# Designing a nanobody against a bacterial immunity protein

The target is a bacterial protein of the colicin and pyocin immunity family, whose members protect a cell from its own antibacterial toxins. The binding site lies on its helices and mixes acidic side chains with a hydrophobic patch.

Target sequence: MPMTYEEYLDEVTTLITEKYDLEDEAAIALVMAAQDKEYFCPHDDDPALRNLEQAHADARKLFKERQNFLA

The binder is a nanobody, a single antibody domain, of 123 residues.

Starting binder sequence: QVQLVESGGGLVQAGGSLRLSCAASGATSGLKSMTWFRQAPGKEREFVAAVVRSGSITTYLPSVKGRFTISRDNAKNTVYLQMSSLKPEDTAVYYCGGSRLWFVSTAAGVDYWGQGTQVTVSS

Computed backbone of the complex, before any changes:
């Protein structure tokens, strides 16, 4: 069953804190910044994109590119 | 089990201010965020504001941004909504929500609701 959009953002945030050792606030701010840049619009539109494999990919991308999202 | 009790609603003239409170009790340690929603007669509940557990990150409905401030006092397990520059269209029952998710923008993301407090803004 697909996650809701809000559950998806929570999962991505959790993965960032667990895999890349960011504090909760830093991970939340990064996910919010990505959301503000419309990174998650496809995920909002298509429940099939809200799955665990995609969440790991998004967590990795957001972390690796965090200076671009937070700029 | 979490209980949320809102207070501070009332009648106020346009341009005025009110401060709503939401006292949380029970098993609150699992809550990642607290929210305010509002519901005008004949409408669905509308997201107003959210604050994460630490108090450091907030989000707002665009039409209230700059006029409303959400905050929390973790020592008291209480969330506040400071409303200023009130308009007749802000008239609604305001509901406090608690969620086990960091990001809440729809009612479906809320796990616990208060009973609501009425805010009426006269012109």
């Amino acid at each position: 069953m697909p996650m809701t959009y809000e559950e998806y953002l929570d999962e991505v945030t959790t993965l960032i804190t667990e895999k890349y050792d960011l504090e909760d606030e830093a991970a939340i701010a990064l996910v919010m910044a990505a959301q503000d840049k419309e990174y998650f619009c496809p995920h909002d539109d298509d429940p099939a994109l809200r799955n665990l494999e995609q969440a790991h990919a998004d967590a990795r991308k957001l972390f690796k590119e965090r200076q671009n999202f937070l700029a | 089990q979490v209980q949320l009790v809102e207070s501070g609603g009332g009648l106020v003239q346009a341009g005025g201010s009110l401060r709503l409170s939401c006292a949380a009790s029970g098993a609150t340690s699992g809550l990642k965020s607290m929210t305010w929603f509002r519901q005008a007669p004949g409408k669905e509940r509308e997201f107003v504001a959210a604050v994460v557990r630490s108090g450091s990150i907030t989000t707002y409905l665009p039409s209230v941004k700059g006029r409303f401030t959400i905050s929390r006092d973790n020592a008291k397990n209480t969330v506040y909504l400071q409303m200023s520059s009130l308009k007749p269209e802000d008239t609604a029952v305001y509901y406090c929500g608690g969620s086990r998710l960091w990001f809440v923008s729809t009612a479906a993301g809320v796990d616990y609701w208060g009973q609501g407090t009425q805010v009426t803004v006269s012109s």

Numbering runs sequentially along each chain and follows no antibody scheme. All structures and outcomes here are computer predictions, not measurements.

The binder's CDR3 loop supplies most of the starting interface. Its Leu101, Trp102 and Phe103 lie against the target, while Ser105 and Thr106 hydrogen-bond to target Glu6. In CDR2, Ser54 hydrogen-bonds to target Glu25, and Ile57 rests on target Ile28 and Met32. In CDR1, Lys32 forms a salt bridge with target Asp10.

Each variant is built from, and compared with, the best design so far, called the parent. Changes are always made in the binder.

## Ser56Gly and Val104Leu

Q: Does the variant with Ser56Gly and Val104Leu improve predicted binding?

A: No, it is a large regression. In CDR2, Ser56 only grazes target Glu25, whereas glycine makes a backbone hydrogen bond to it. In CDR3, Val104 brushes target Glu6, but leucine finds no lasting contact, and binder Ser105 and Thr106 lose their backbone bonds to Glu6. Those losses may outweigh the gain, though neither change can be blamed separately.

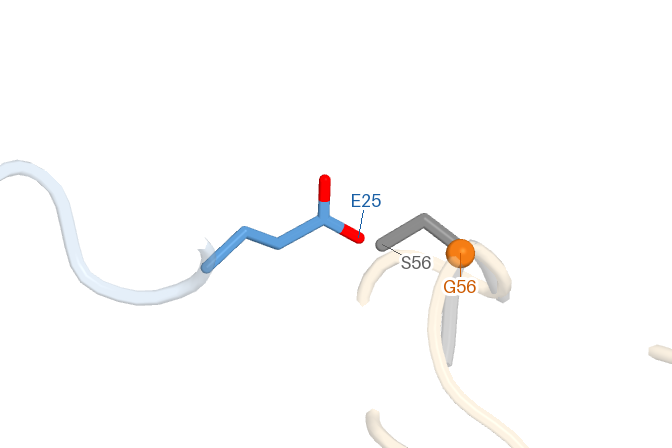
Ser56Gly beside target Glu25, with the old side chain gray, the new one orange and target residues blue, as in all the close-ups. Here and below, any dashes link polar atoms that lie close in one sampled model; the text goes by what most predictions agree on, which may be fewer bonds.

## Leu101Ser

Q: Does the Leu101Ser variant outperform the parent at modelled binding?

A: No, it underperforms badly. Leu101 lies against target Glu6, Glu7 and Asp10, and with serine the model cannot place the binder reliably. Acidic side chains have nonpolar stems, which leucine can cover and serine is probably too short to reach.

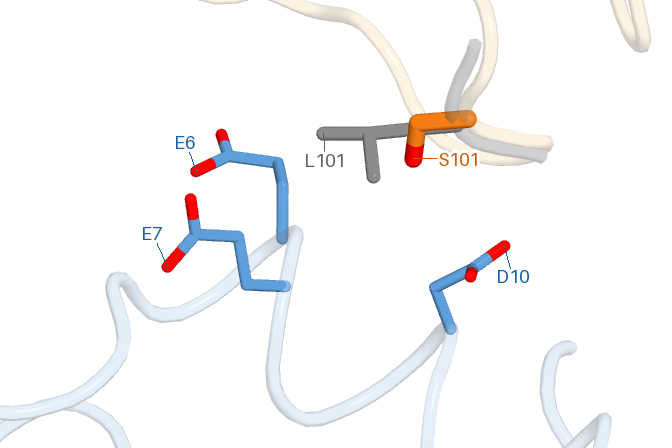
Leu101Ser with target Glu6, Glu7 and Asp10.

## Phe103Trp

Q: Could Phe103Trp give the binder a tighter hold on the target?

A: No, the predicted hold is far looser. Phe103 sits in the hydrophobic patch of target Leu9, Ile28, Val31 and Met32. Tryptophan yields no trustworthy arrangement of the complex, perhaps because its double ring is too bulky for that space.

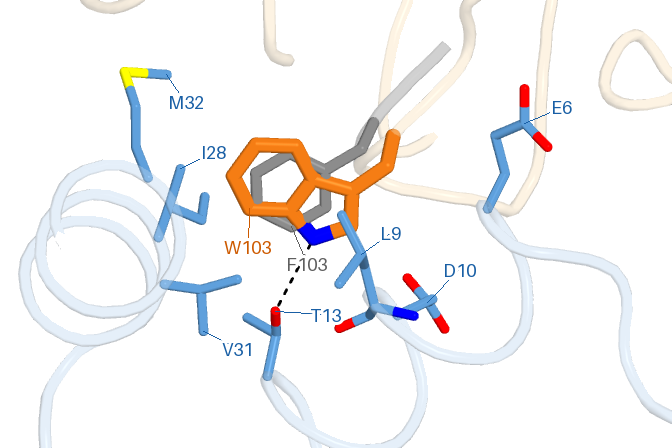
Phe103Trp among target residues including Leu9, Ile28, Val31 and Met32.

## Phe103Val

Q: Does the Phe103Val variant represent an improvement in predicted binding?

A: No, it is a steep regression, again with the binder's placement uncertain. Valine is hydrophobic but short, and probably cannot span the patch from target Leu9 to Met32 as phenylalanine does. Size and shape seem to matter here alongside hydrophobicity.

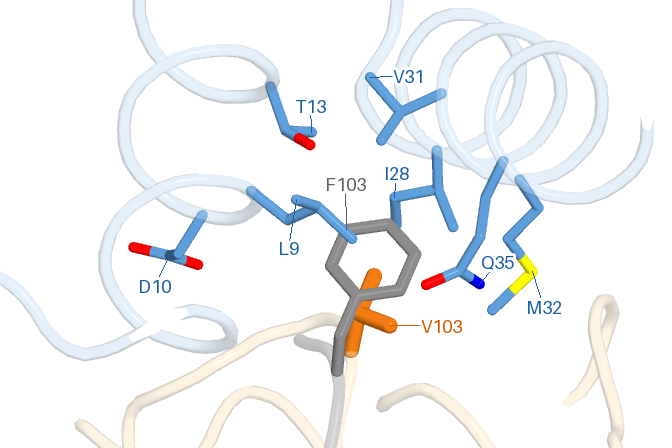
Phe103Val with nearby target residues including Leu9, Ile28, Val31 and Met32.

## Gly109Ser

Q: Is the Gly109Ser variant predicted to outperform the parent at binding?

A: Yes, it outperforms. Gly109, in CDR3, makes only glancing contact with target Glu6, while serine forms a hydrogen bond to it. A small hydroxyl donor suits a carboxylate, which plausibly explains the gain. This variant becomes the parent.

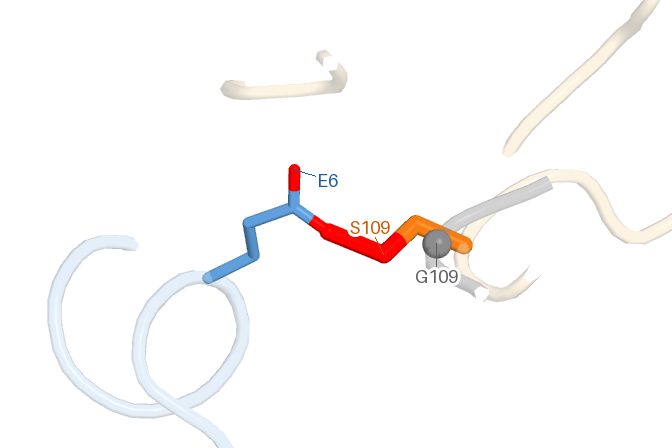
Gly109Ser next to target Glu6.

## Trp102Phe

Q: Could Trp102Phe tighten the binder's hold?

A: No, the computed hold is much looser. Like tryptophan, phenylalanine makes a backbone hydrogen bond to target Asp10 and lies against target Thr13, Asp24 and Ile28. Elsewhere, binder Thr106 loses a hydrogen bond to target Glu6. The smaller ring may cover the surface less fully, but the contacts hardly explain so large a drop.

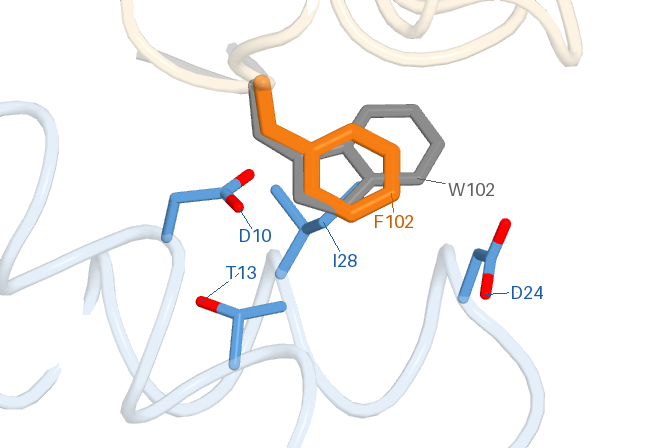
Trp102Phe with target Asp10, Thr13, Asp24 and Ile28.

## Phe103Tyr and Thr106Tyr

Q: Does the variant with Phe103Tyr and Thr106Tyr improve predicted binding?

A: Yes, it is an improvement. Tyr103 keeps phenylalanine's contacts with target Leu9, Ile28 and Val31, gives up Met32, and adds Glu6, Asp10 and Thr13, the last with a hydrogen bond. Tyr106 rests against target Glu6, replacing threonine's hydrogen bonds.

Tyrosine may suit position 103 because it keeps the single ring and adds a hydroxyl for the patch's polar rim. The credit cannot be divided between the changes, and both pass into the new parent alongside Ser109.

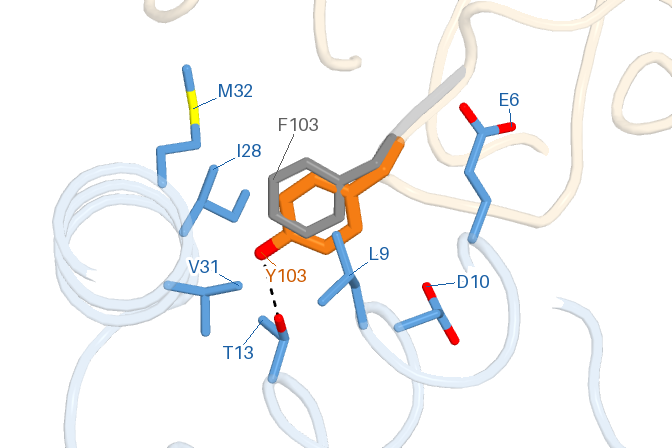
Phe103Tyr among target residues including Leu9, Asp10, Thr13, Ile28 and Val31.

## Leu101Pro and Trp102Tyr

Q: Does the variant with Leu101Pro and Trp102Tyr outperform the parent at modelled binding?

A: No, it falls far short. The parent's residues here cover the target from Glu6 across to Ile28, but the variant has no dependable docking position. Proline restricts the backbone and tyrosine is smaller than tryptophan, so either could unsettle the loop.

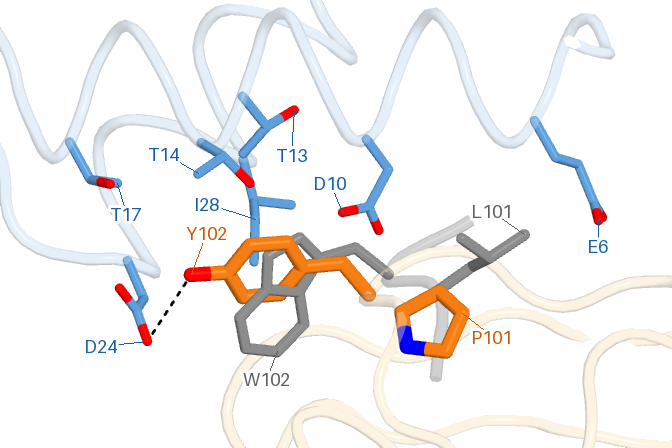
Leu101Pro and Trp102Tyr with target residues including Glu6, Asp10, Thr13, Asp24 and Ile28.

## Ile57Leu

Q: Could Ile57Leu give the binder a tighter hold?

A: No, a much looser hold is predicted. In this parent, Ile57 touches target Glu25, Ile28 and Met32, while leucine keeps only Ile28. A new salt bridge from binder Arg100 to target Glu7 does not compensate. The two side chains are isomers, so the position of the branch seems important.

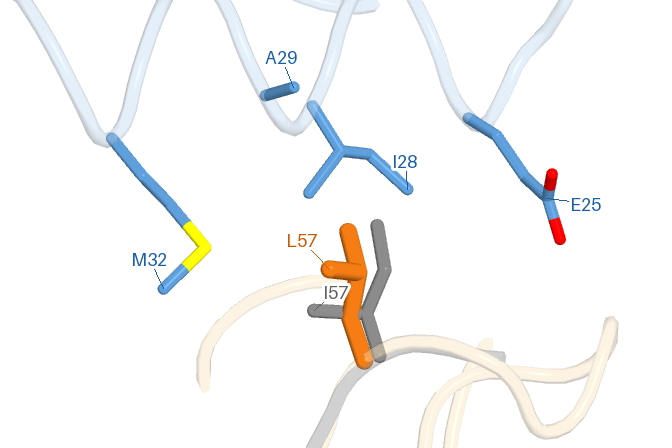
Ile57Leu with target Glu25, Ile28, Ala29 and Met32.

## Ser56Asn and Trp102Phe

Q: Does the variant with Ser56Asn and Trp102Phe represent an improvement in predicted binding?

A: No, it is a large regression. Asn56 skims target Glu25 as serine does, and Phe102 keeps tryptophan's partners. Nearby, binder Ser54 shifts its hydrogen bond from target Glu25 to Asp24, and binder Val52 meets target Ile28. Trp102Phe fares badly alone in an earlier parent, making it the likelier cause, though asparagine may contribute.

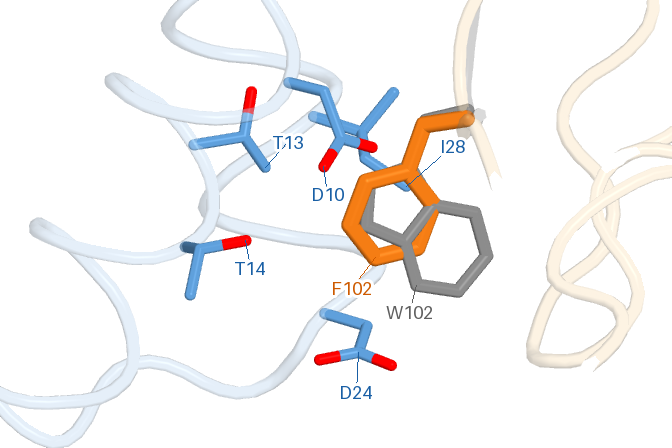
Trp102Phe with target Asp10, Thr13, Thr14, Asp24 and Ile28.

## Ser56Tyr and Trp102Met

Q: Is the variant with Ser56Tyr and Trp102Met expected to outperform the parent at binding?

A: No, it underperforms by a wide margin. Tyr56 leans on target Glu25, which serine scarcely reaches. Met102 keeps the backbone bond to target Asp10 and lies against Asp10, Thr13 and Ile28, but loses Asp24. A flexible chain may be a poor substitute for a broad ring, although this pair alone cannot show that.

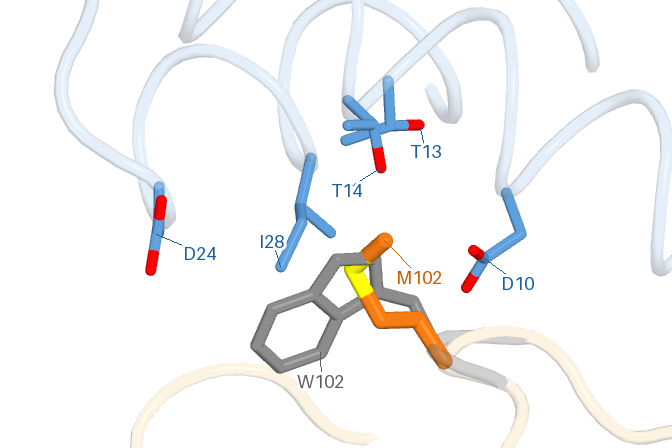
Trp102Met with target Asp10, Thr13, Thr14, Asp24 and Ile28.

## Ser54Glu

Q: Could Ser54Glu strengthen the binder's hold on the target?

A: No, the modelled hold is looser. Serine's hydrogen bond to target Glu25 gives way to a negative charge close to target Asp24. Repulsion probably outweighs the gains elsewhere, where binder Arg100 pairs with target Glu7 and binder Trp102 settles against target Asp10.

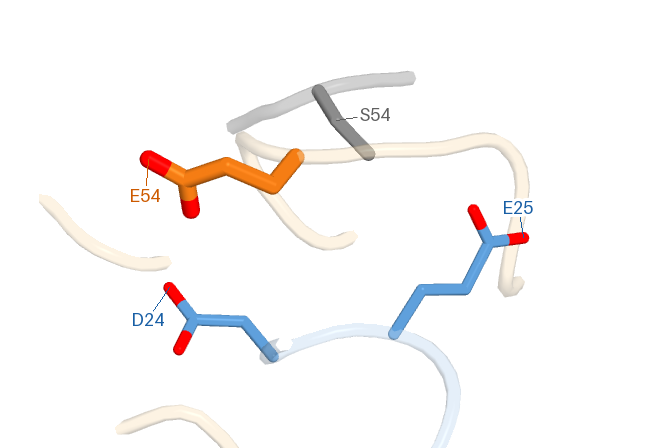
Ser54Glu near target Asp24 and Glu25.

## Ser56Tyr

Q: Does Ser56Tyr on its own improve predicted binding?

A: No, it is a regression. Tyrosine turns serine's faint contact with target Glu25 into a fuller one, and the salt bridge from binder Arg100 to target Glu7 appears, so the contacts do not explain the loss. The drop is smaller than when Trp102Met accompanies it, suggesting that methionine carries its own cost.

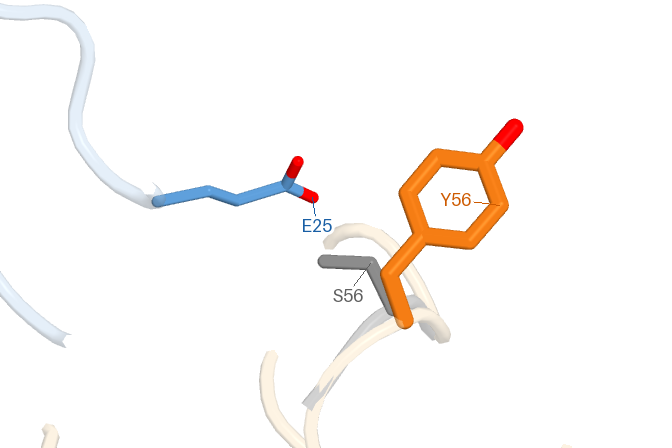
Ser56Tyr beside target Glu25.

## Leu101Gly and Tyr106Gly

Q: Does the variant with Leu101Gly and Tyr106Gly outperform the parent at computed binding?

A: No, it does far worse. Gly101 retains only a trace of contact with target Asp10, and Gly106 no longer sits on target Glu6. Binder Ser105 loses its backbone bond to Glu6 and Ser109 its hydrogen bond, while binder Ser56 gains one to target Glu25. Removing both side chains probably strips away packing and loosens the loop.

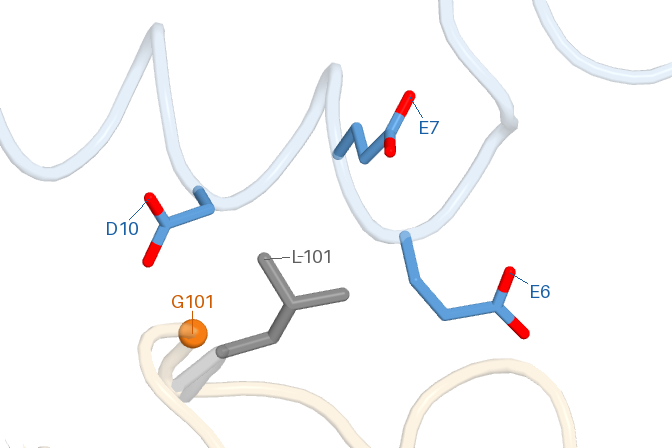
Leu101Gly with target Glu6, Glu7 and Asp10.

## Val104Tyr and Tyr106Arg

Q: Could Val104Tyr with Tyr106Arg give the binder a tighter hold?

A: No, the predicted hold is far looser. In the parent, Val104 brushes target Glu6 and Tyr106 rests on it. Arginine might seem a natural partner for glutamate, yet the model settles on no reliable complex. Crowding at 104 or the lost ring at 106 could be responsible.

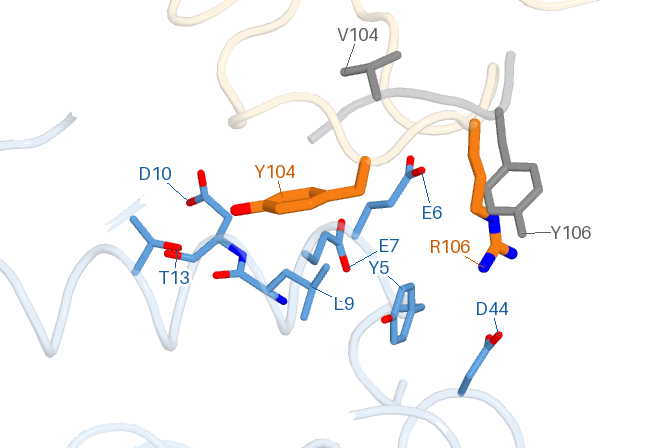
Val104Tyr and Tyr106Arg, with the variant laid onto the parent's pose, near target residues including Glu6, Glu7 and Asp10.

## Leu101Tyr and Ser109Ile

Q: Does the variant with Leu101Tyr and Ser109Ile represent an improvement in predicted binding?

A: No, it is a large regression, and the binder docks differently. Tyr101 leaves leucine's partners, target Glu6, Glu7 and Asp10, for Met32 and Asp36, hydrogen-bonding to the latter. Ile109, lacking serine's hydroxyl for Glu6, also lands on target Met32. Together the changes appear to undermine the original fit around Glu6.

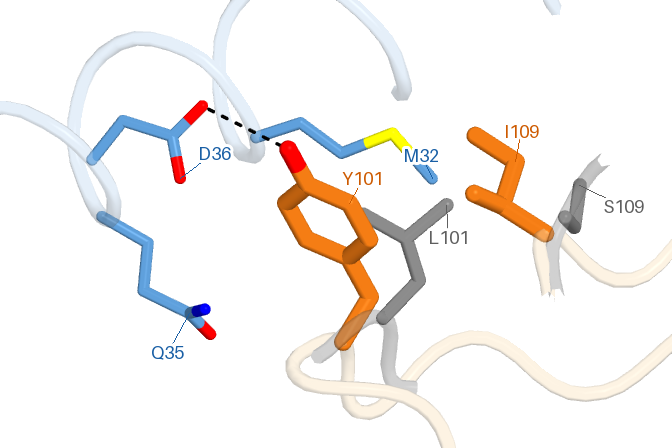
Leu101Tyr and Ser109Ile, with the old binder laid onto the new pose, near target Met32, Gln35 and Asp36.

## Leu101Ile

Q: Does the Leu101Ile variant outperform the parent at modelled binding?

A: No, it underperforms. Isoleucine keeps leucine's contacts with target Glu6 and Asp10 but misses Glu7. The loss is milder than with serine, suggesting that nonpolar bulk helps here and that leucine's shape fits more closely.

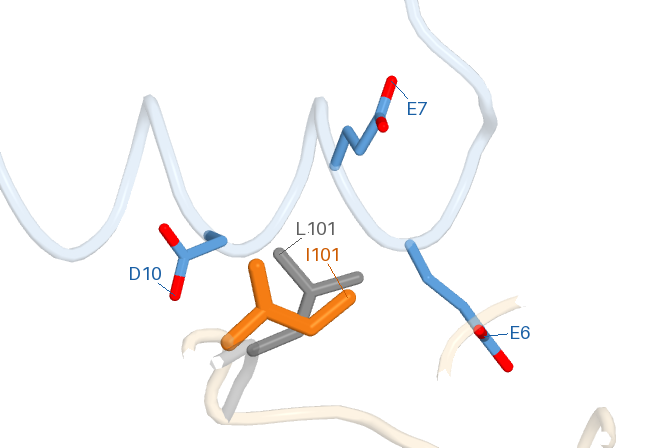
Leu101Ile with target Glu6, Glu7 and Asp10.

## Ile57His

Q: Could Ile57His tighten the binder's hold?

A: No, a looser hold is predicted. Histidine stays on target Ile28 and Met32 but loses Glu25, even as binder Tyr103 gains target Met32 and Tyr106 a backbone bond to target Glu6. Histidine keeps more of isoleucine's contacts than leucine does and costs less, suggesting that coverage of this surface matters.

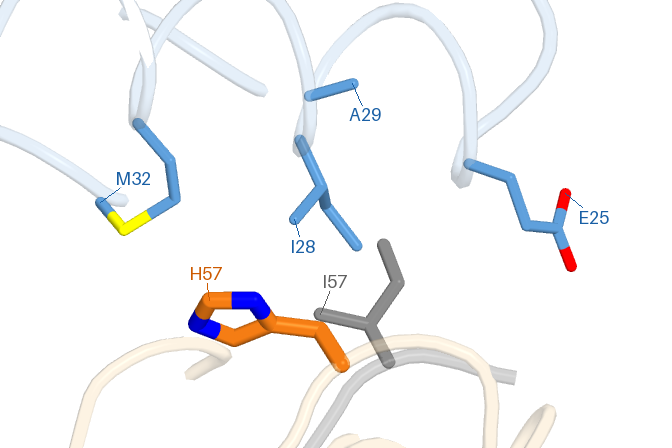
Ile57His with target Glu25, Ile28, Ala29 and Met32.

## The best design and what this target wants

The best design carries Phe103Tyr, Thr106Tyr and Gly109Ser. Its predicted binding is far better than that of the starting design, and its interface is modelled with confidence.

Final binder sequence: QVQLVESGGGLVQAGGSLRLSCAASGATSGLKSMTWFRQAPGKEREFVAAVVRSGSITTYLPSVKGRFTISRDNAKNTVYLQMSSLKPEDTAVYYCGGSRLWYVSYAASVDYWGQGTQVTVSS

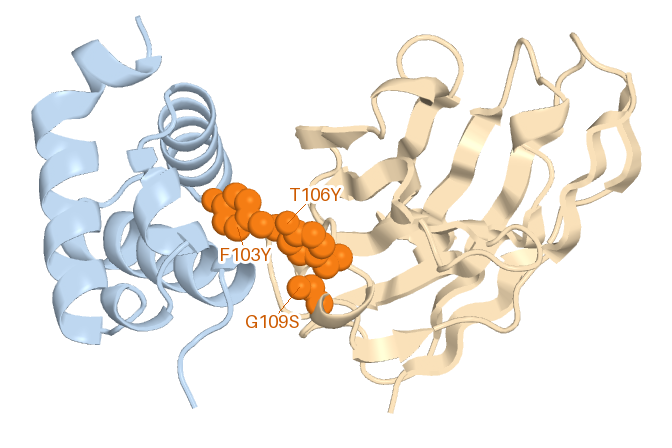
The whole final complex, with the target pale blue, the binder pale orange and the side chains that differ from the start as orange spheres.

The predictions favor a closely fitted CDR3 core. Binder position 101 prefers leucine across target Glu6, Glu7 and Asp10. Position 102 prefers tryptophan over target Thr13, Asp24 and Ile28. Position 103 suits a single aromatic ring on target Leu9, Ile28 and Val31, with tyrosine adding a hydrogen bond to Thr13.

Around that core, the models favor small hydroxyl side chains facing acids: binder Ser105 and Ser109 at target Glu6, and binder Ser54 at target Glu25. Binder Ile57 covers target Ile28 and Met32. Binder Tyr106 rests on Glu6, though its benefit is never isolated, and the salt bridge from binder Lys32 to target Asp10 is retained but untested.

The predictions argue against shrinking the side chains at binder positions 101 to 103, putting a double ring at 103, or bringing negative charge near target Asp24. No variant that alters binder Ser56 or Val104 helps. Even swaps between leucine and isoleucine weaken predicted binding, and an added contact is no guarantee of a better design.